Shaping a Minibinder for a WXG100 Family Protein

The target, a WXG100 family type VII secretion target from a Lachnospiraceae bacterium, has the sequence: MTNWSIQLKAAGFNNWMEFMEQSITAVKDQLVILESGEKQLSDIWESGAMEQWERGFFHELGQVKDSVAGMWEVLTATREAAEKLARMEKDMTLKARTL

The starting design, a three-helix minibinder of 78 residues, has the sequence: MSLLDLAIEELKAAAKKLKERVKDRGYSPEDTKELDDQLDEIIEKIERLAEHSDDPETERLILLLAAAVLFFIKLFLA

Co-folded model of the target and the binder:
Amino acid sequence: MTNWSIQLKAAGFNNWMEFMEQSITAVKDQLVILESGEKQLSDIWESGAMEQWERGFFHELGQVKDSVAGMWEVLTATREAAEKLARMEKDMTLKARTL
Amino acid sequence: MSLLDLAIEELKAAAKKLKERVKDRGYSPEDTKELDDQLDEIIEKIERLAEHSDDPETERLILLLAAAVLFFIKLFLA
Repeated sequence: MTNWSIQLKAAGFNNWMEFMEQSITAVKDQLVILESGEKQLSDIWESGAMEQWERGFFHELGQVKDSVAGMWEVLTATREAAEKLARMEKDMTLKARTL
Repeated sequence: MSLLDLAIEELKAAAKKLKERVKDRGYSPEDTKELDDQLDEIIEKIERLAEHSDDPETERLILLLAAAVLFFIKLFLA
């Protein structure tokens, strides 16, 4: 592995990371819309069927929300690791030049 | 074995190789330990995501995320 190889491909990695961020944000935004719609529906429709539907809805919503948060944590950790490794390689290259 | 399970196993193997490469390069013990911990944390988070996911669209996003991490690691293993 060489420092210049990492630098040459950094744009591709950043594009992939931005795509994932946009995709995850889009899912997050849809969850907010769905949750708002459920509350509006709950306010005007009271029945046993609605209550049962709501229980399932909040269960599924909760699972997706947890997944979205976890995905965001992975993206953040990956950016930090990539930045760390890039800095480590840069420092090693500078030391080799100054010996 | 699912496609996601295969991707996670490939990710673990690549991470192990990266840890060995970093250890051999003479980086500080502090930097090496910090990177090792960061890689372990990333893999653990992906494993938890895969374990608790039962929605097909969510699994696809997790797979793409695992592929992105694998791509990052492979850049350093070249």

The site is a long, largely hydrophobic surface formed by the target's helices. Target Phe13, Trp16 and Met20 lie along one side and face binder helix 3. Along the other, target Met71, Val74, Thr78, Ala81 and Leu85 meet binder helices 2 and 3, bordered by the target's charged Glu73, Lys84 and Glu89.

All structures and binding effects here are computed from models of the interface, not measured. Each trial makes one or more replacements in the parent sequence, the best binder design so far.

The first trial changes Leu64 to Glu in helix 3, where the leucine rests against target Met20. Predicted affinity rises, and Glu64 enters the parent sequence. The glutamate also touches Met20, so the contacts do not explain the gain. Possibly the position is partly exposed to water and poorly suited to a large hydrophobic group.

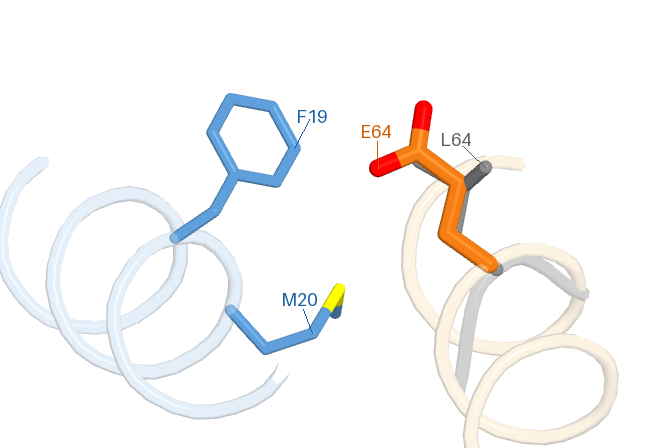
Leu64 to Glu beside target Phe19 and Met20, with the old side chain gray, the new one orange and target residues blue. Each close-up shows one of several predicted models, with close polar atoms joined by dashes; the text follows the consensus of the predictions, so the two can differ.

Trial 2 combines Gly26 to Arg in the first loop with Ala68 to Ile, Phe72 to Ser and Phe76 to Tyr in helix 3. Gly26 grazes target Met92, Ala68 touches target Trp16, and Phe76 touches target Leu85. Phe72 spans target Phe13, Thr78, Ala81, Ala82 and Leu85. The modelled interaction gets weaker, and the set is dropped. Arg26 finds no steady partner, Ile68 adds target Met17 and Met20, and Tyr76 keeps Leu85, but Ser72 retains only Phe13. The space left by this small polar residue is a plausible cause, although it is not tested alone.

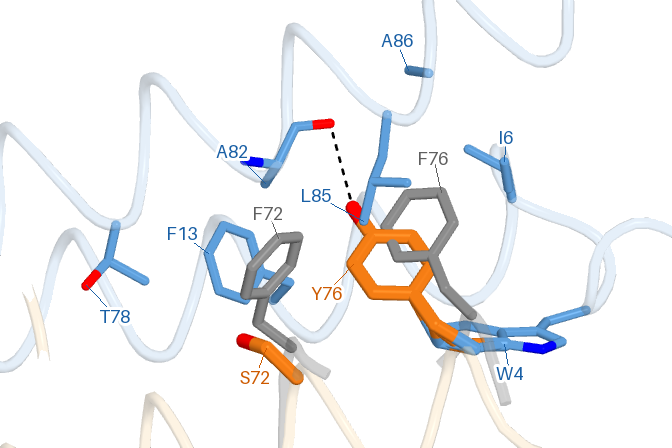
Phe72 to Ser and Phe76 to Tyr, with target residues including Phe13, Thr78, Ala82 and Leu85.

Trial 3 changes Leu75 to Met, at a helix 3 position touching target Lys9 and Phe13. Predicted affinity is about the same, so the parent sequence stands. Methionine keeps Phe13 and loses Lys9, while binder Arg25 and Phe76 pick up target Trp4. These shifts may offset one another.

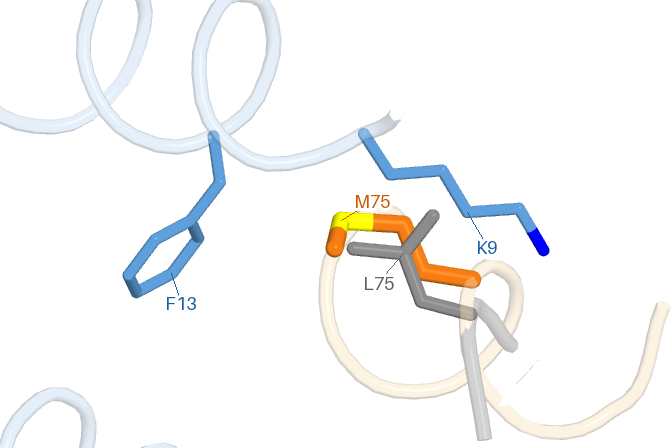
Leu75 to Met beside target Lys9 and Phe13.

Trial 4 makes Asp5 to Glu and Arg25 to Lys in helix 1, with Thr58 to Ile and Glu64 to Ala in helix 3. Asp5 has no lasting target contact, Arg25 forms a salt bridge with target Glu89, Thr58 brushes target Ser67 and Met71, and Glu64 touches target Met20. The combination is predicted to be tolerated, without gain, and is not kept. Ile58 now meets target Val64 and Met71, and Ala64 still meets Met20. Target Glu89 loses both the salt bridge and its hydrogen bond with binder Tyr27. Added packing may balance these losses, or neither may matter much.

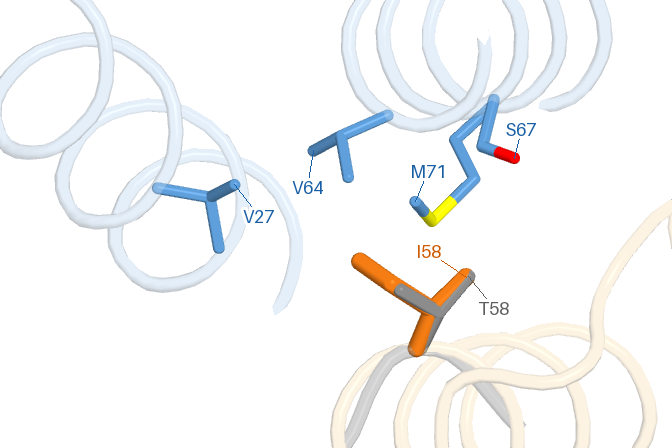
Thr58 to Ile among target Val27, Val64, Ser67 and Met71.

In trial 5 the replacement is Phe71 to Tyr, in helix 3, where the ring lies against target Phe13. The modelled interaction is essentially unchanged, and phenylalanine stays. The tyrosine makes no consistent target contact, suggesting that the original contact contributes little in this parent sequence.

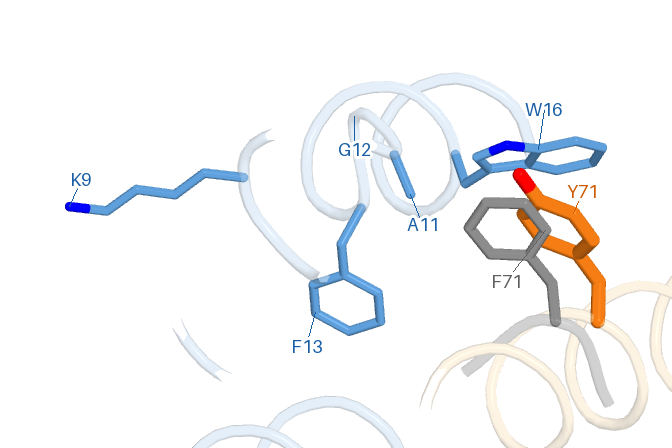
Phe71 to Tyr near target Lys9, Ala11, Gly12, Phe13 and Trp16.

Trial 6 changes Leu65 to Tyr. This helix 3 leucine sits among target Met20, Met71, Val74 and Leu75. Predicted affinity falls sharply, and the replacement is discarded. The binder can no longer be placed reliably on the target. A rigid ring tipped with a hydroxyl is probably too large and too polar for this hydrophobic pocket.

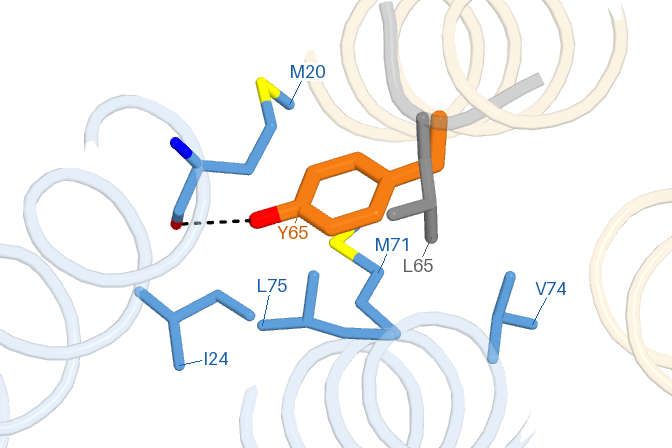
Leu65 to Tyr with target Met20, Ile24, Met71, Val74 and Leu75.

Trial 7 changes the same residue, Leu65, to Lys, starting from the same pocket contacts. This is predicted to be damaging, and leucine remains. Lysine reaches target Met20, Ile24, Met71 and Leu75 but loses Val74. Its flexible chain seems to fit more readily than tyrosine, yet placing a charge among nonpolar groups is likely to be costly.

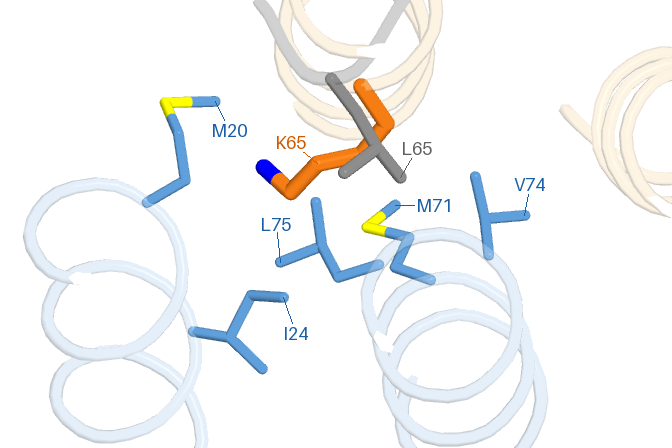
Leu65 to Lys with target Met20, Ile24, Met71, Val74 and Leu75.

Trial 8 spans all three helices, with Leu18 to Phe, Glu34 to Ala, Leu49 to Trp and Phe76 to Tyr. Leu18 grazes target Leu85, which Phe76 also touches. Glu34 forms a salt bridge with target Lys84, and Leu49 lies against target Ser67, Gly70 and Met71. The modelled interaction gets much weaker, and nothing is kept. No dependable bound arrangement emerges. Tryptophan may be too bulky where helix 2 approaches target Gly70, but removing the salt bridge or either other change could also contribute.

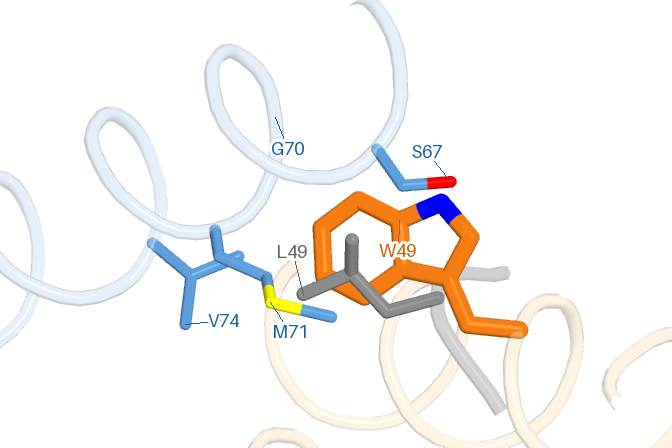
Leu49 to Trp opposite target Ser67, Gly70, Met71 and Val74.

Trial 9 changes Leu18 to Ile in helix 1, where contact with target Leu85 is marginal. Predicted affinity decreases, so leucine is retained. Isoleucine makes the same faint contact, leaving the loss unexplained at the interface. Its branch near the backbone may disturb the packing of the binder's own helices.

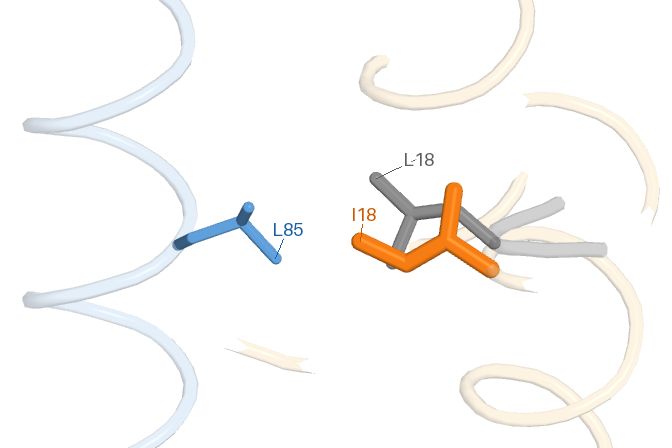
Leu18 to Ile near target Leu85.

Trial 10 changes Tyr27 to Phe in the first loop. The tyrosine covers target Met88 and Met92 and hydrogen bonds to target Glu89. Predicted affinity holds level, and the parent sequence keeps tyrosine. Phenylalanine touches all of those residues and target Trp4 without the hydrogen bond, which suggests that the hydroxyl is dispensable.

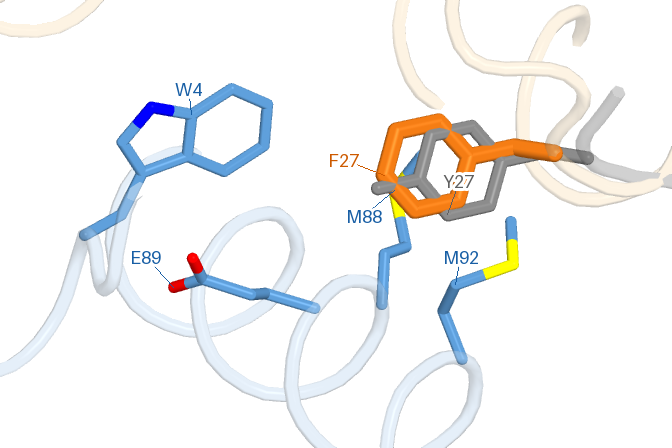
Tyr27 to Phe with target Trp4, Met88, Glu89 and Met92.

Trial 11 joins Leu35 to Met and Ile42 to Trp in helix 2 with Thr58 to Ser and Val69 to His in helix 3. Leu35, Ile42 and Val69 touch target Leu85, Ala77 and Thr78, respectively, while Thr58 skims target Ser67 and Met71. The set is predicted to be severely damaging and is dropped. The models give no trustworthy placement for the binder. Tryptophan and histidine may crowd the middle of the interface, though no single replacement can be blamed.

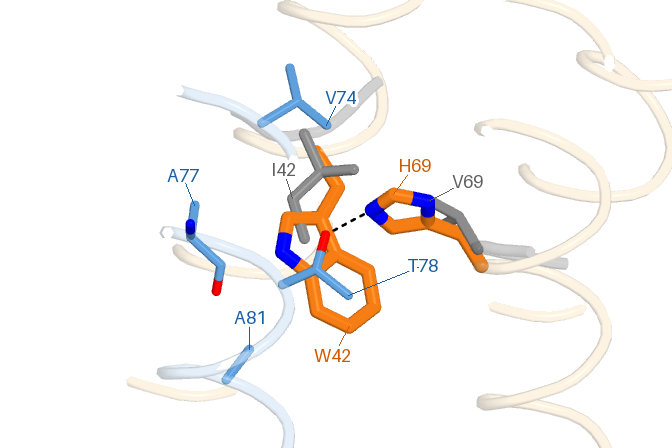
Ile42 to Trp and Val69 to His facing target Val74, Ala77, Thr78 and Ala81.

Trial 12 changes Ala68 to Leu in helix 3, where the alanine reaches only target Trp16. The modelled interaction gets stronger, and Leu68 joins Glu64 in the parent sequence. Leucine contacts target Phe13, Trp16, Met17 and Met20, and binder Leu35 gains target Met88. The longer side chain apparently fills a hydrophobic hollow that a methyl group leaves open. Any similar benefit from isoleucine in trial 2 may have been masked by the accompanying replacements.

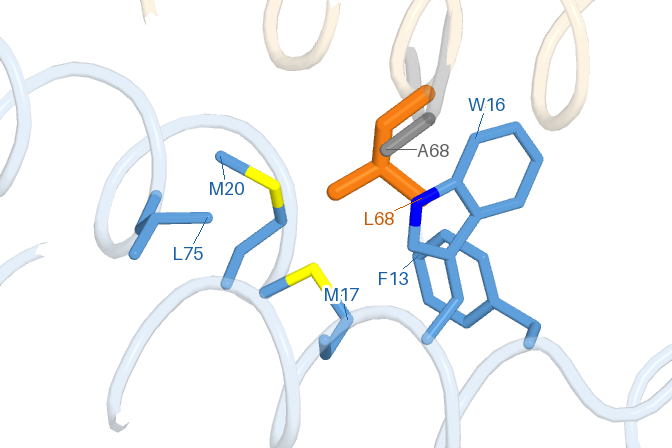
Ala68 to Leu among target Phe13, Trp16, Met17, Met20 and Leu75.

Trial 13 combines Tyr27 to Phe, Gln38 to Glu, Thr58 to Ile and Ala67 to Leu. Tyr27 still engages target Met88, Glu89 and Met92, and Gln38 in helix 2 brushes target Glu80, Ala81 and Lys84. In helix 3, Thr58 touches target Met71 and Ala67 touches target Trp16. Predicted affinity scarcely moves, and the parent sequence is unaltered. Phe27 again trades its hydrogen bond for contact with target Trp4, Glu38 stays marginal, Ile58 shifts to target Val64, and Leu67 loses touch with the target. Other contacts are both gained and lost, so the effects may cancel.

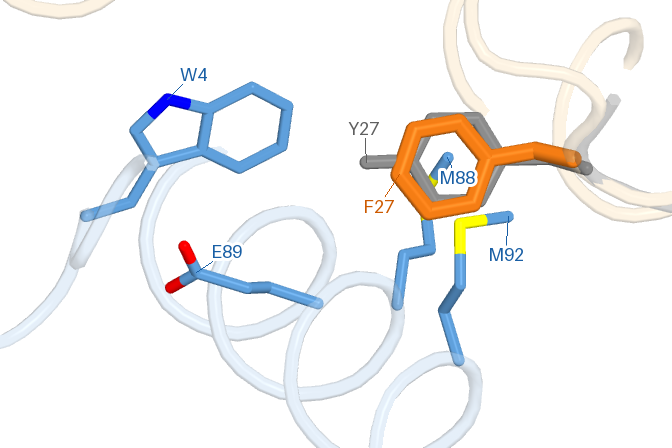
Tyr27 to Phe, one replacement of this set, beside target Trp4, Met88, Glu89 and Met92.

Trial 14 changes Leu68 to Phe, in the hollow lined by target Phe13, Trp16, Met17 and Met20. The replacement is predicted to be tolerated but no better, so leucine stays. The ring additionally reaches target Leu75 and Thr78, while binder Leu35 and Ala67 lose target Met88 and Trp16, respectively. The hollow seems to accept more bulk without rewarding it.

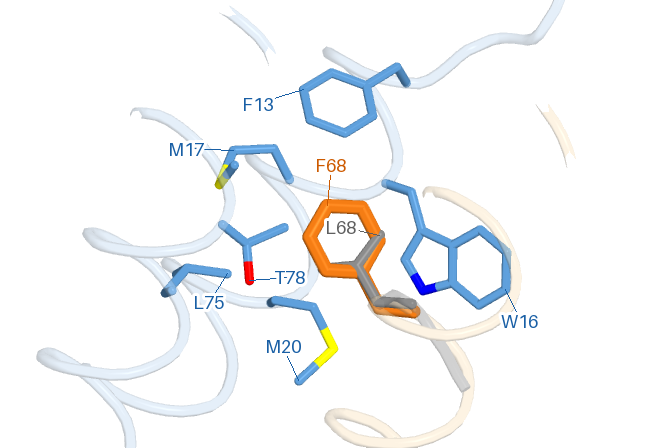
Leu68 to Phe among target Phe13, Trp16, Met17, Met20, Leu75 and Thr78.

Trial 15 changes Tyr27 to Ile, at the loop position engaging target Met88, Glu89 and Met92. Predicted affinity falls, and tyrosine is retained. Isoleucine touches both methionines but not Glu89, and binder Leu35 loses target Met88. Since phenylalanine is tolerated without the hydrogen bond, the likelier cause is loss of the broad aromatic ring.

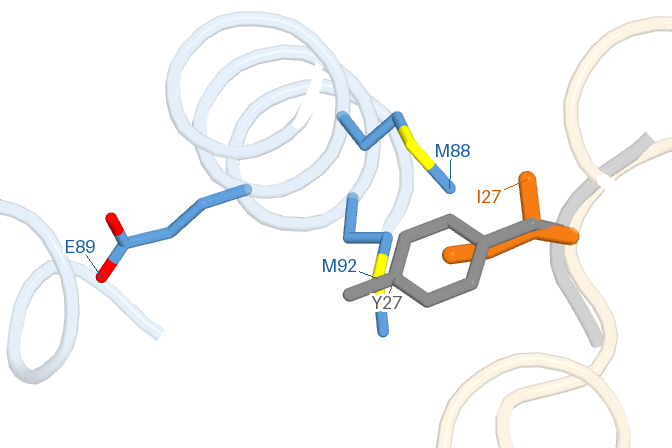
Tyr27 to Ile with target Met88, Glu89 and Met92.

Trial 16 makes Gln38 to Met in helix 2, with Ala67 to Gln, Phe71 to Tyr and Phe72 to Met in helix 3. Gln38 lightly touches target Glu80, Ala81 and Lys84, and Ala67 meets target Trp16. In this parent sequence, Phe71 contacts target Ala11, Phe13 and Trp16, and Phe72 contacts target Trp4, Phe13, Ala81, Ala82 and Leu85. The combination is predicted to be advantageous, and all four replacements are carried forward.

Met38 settles against the residues that glutamine only grazed, and Gln67 keeps target Trp16. Tyr71 lies against target Phe13 and Trp16 and hydrogen bonds to the backbone of target Lys9, while Met72 fits against target Phe13, Thr78, Ala81 and Ala82. Among other shifts, binder Glu64 gains a hydrogen bond to target Trp16. Closer packing and new hydrogen bonds plausibly explain the gain, but the credit belongs to the group. Tyr71 alone made no difference in an earlier parent sequence.

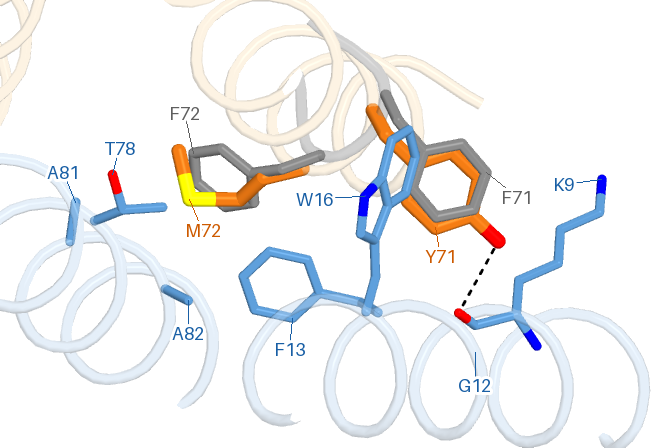
Phe72 to Met and Phe71 to Tyr, with target residues including Lys9, Phe13, Trp16, Thr78 and Ala81.

Trial 17 changes Leu3 to Pro at the start of helix 1, where leucine has no steady contact with the target. Predicted affinity is about the same, and the replacement is not adopted. Proline is also away from the target, although binder Leu68 loses target Met20, Leu75 loses target Phe13, and Tyr71 loses its hydrogen bond. Helices often accept proline in their first turn, and the result hints that those contacts are not essential.

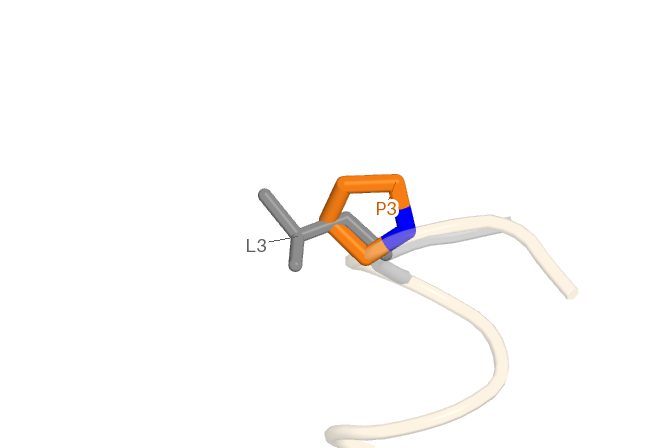
Leu3 to Pro, with no target residue near enough to be drawn.

The best design overall comes from trial 16 and has the sequence: MSLLDLAIEELKAAAKKLKERVKDRGYSPEDTKELDDMLDEIIEKIERLAEHSDDPETERLILELAQLVLYMIKLFLA

It carries Gln38 to Met, Leu64 to Glu, Ala67 to Gln, Ala68 to Leu, Phe71 to Tyr and Phe72 to Met. Its predicted affinity is far higher than that of the starting design, and its interface is modelled with confidence.

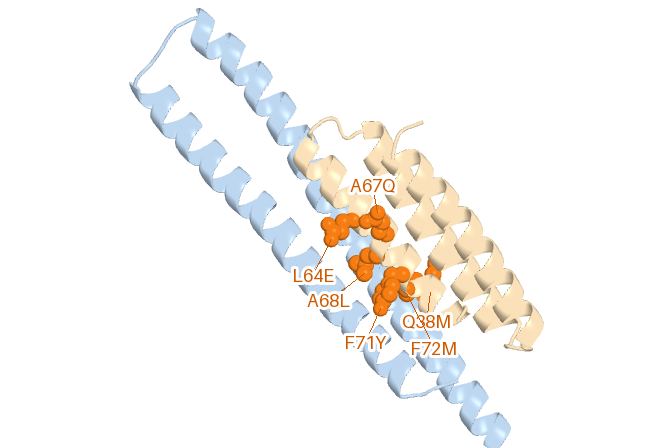
The whole final complex, with the target pale blue, the binder pale orange and side chains that differ from the start as orange spheres.

Against this target, the predictions favor a strip of well-fitted hydrophobic side chains along binder helix 3. They favor leucine at position 65, between target Met20 and Met71, and leucine or phenylalanine at 68, beside target Phe13 and Trp16. A sizeable nonpolar residue suits position 72, and glutamate is preferred to leucine at 64. Binder Met38, Gln67, Tyr71 and Met72 are favored as a set. In the loop, position 27 does best with an aromatic ring over target Met88 and Met92. The best model also keeps binder Leu35, Ile42, Ile46 and Leu49 against the target, flanked by salt bridges from binder Asp31 and Glu34 to target Lys84 and from binder Lys45 to target Glu73, though none of these is tested alone.

The predictions disfavor tyrosine or lysine at binder position 65, and isoleucine at 18 or 27. With less certainty, because the evidence comes from combined replacements, they also argue against serine at 72 and bulky rings at 42, 49 and 69.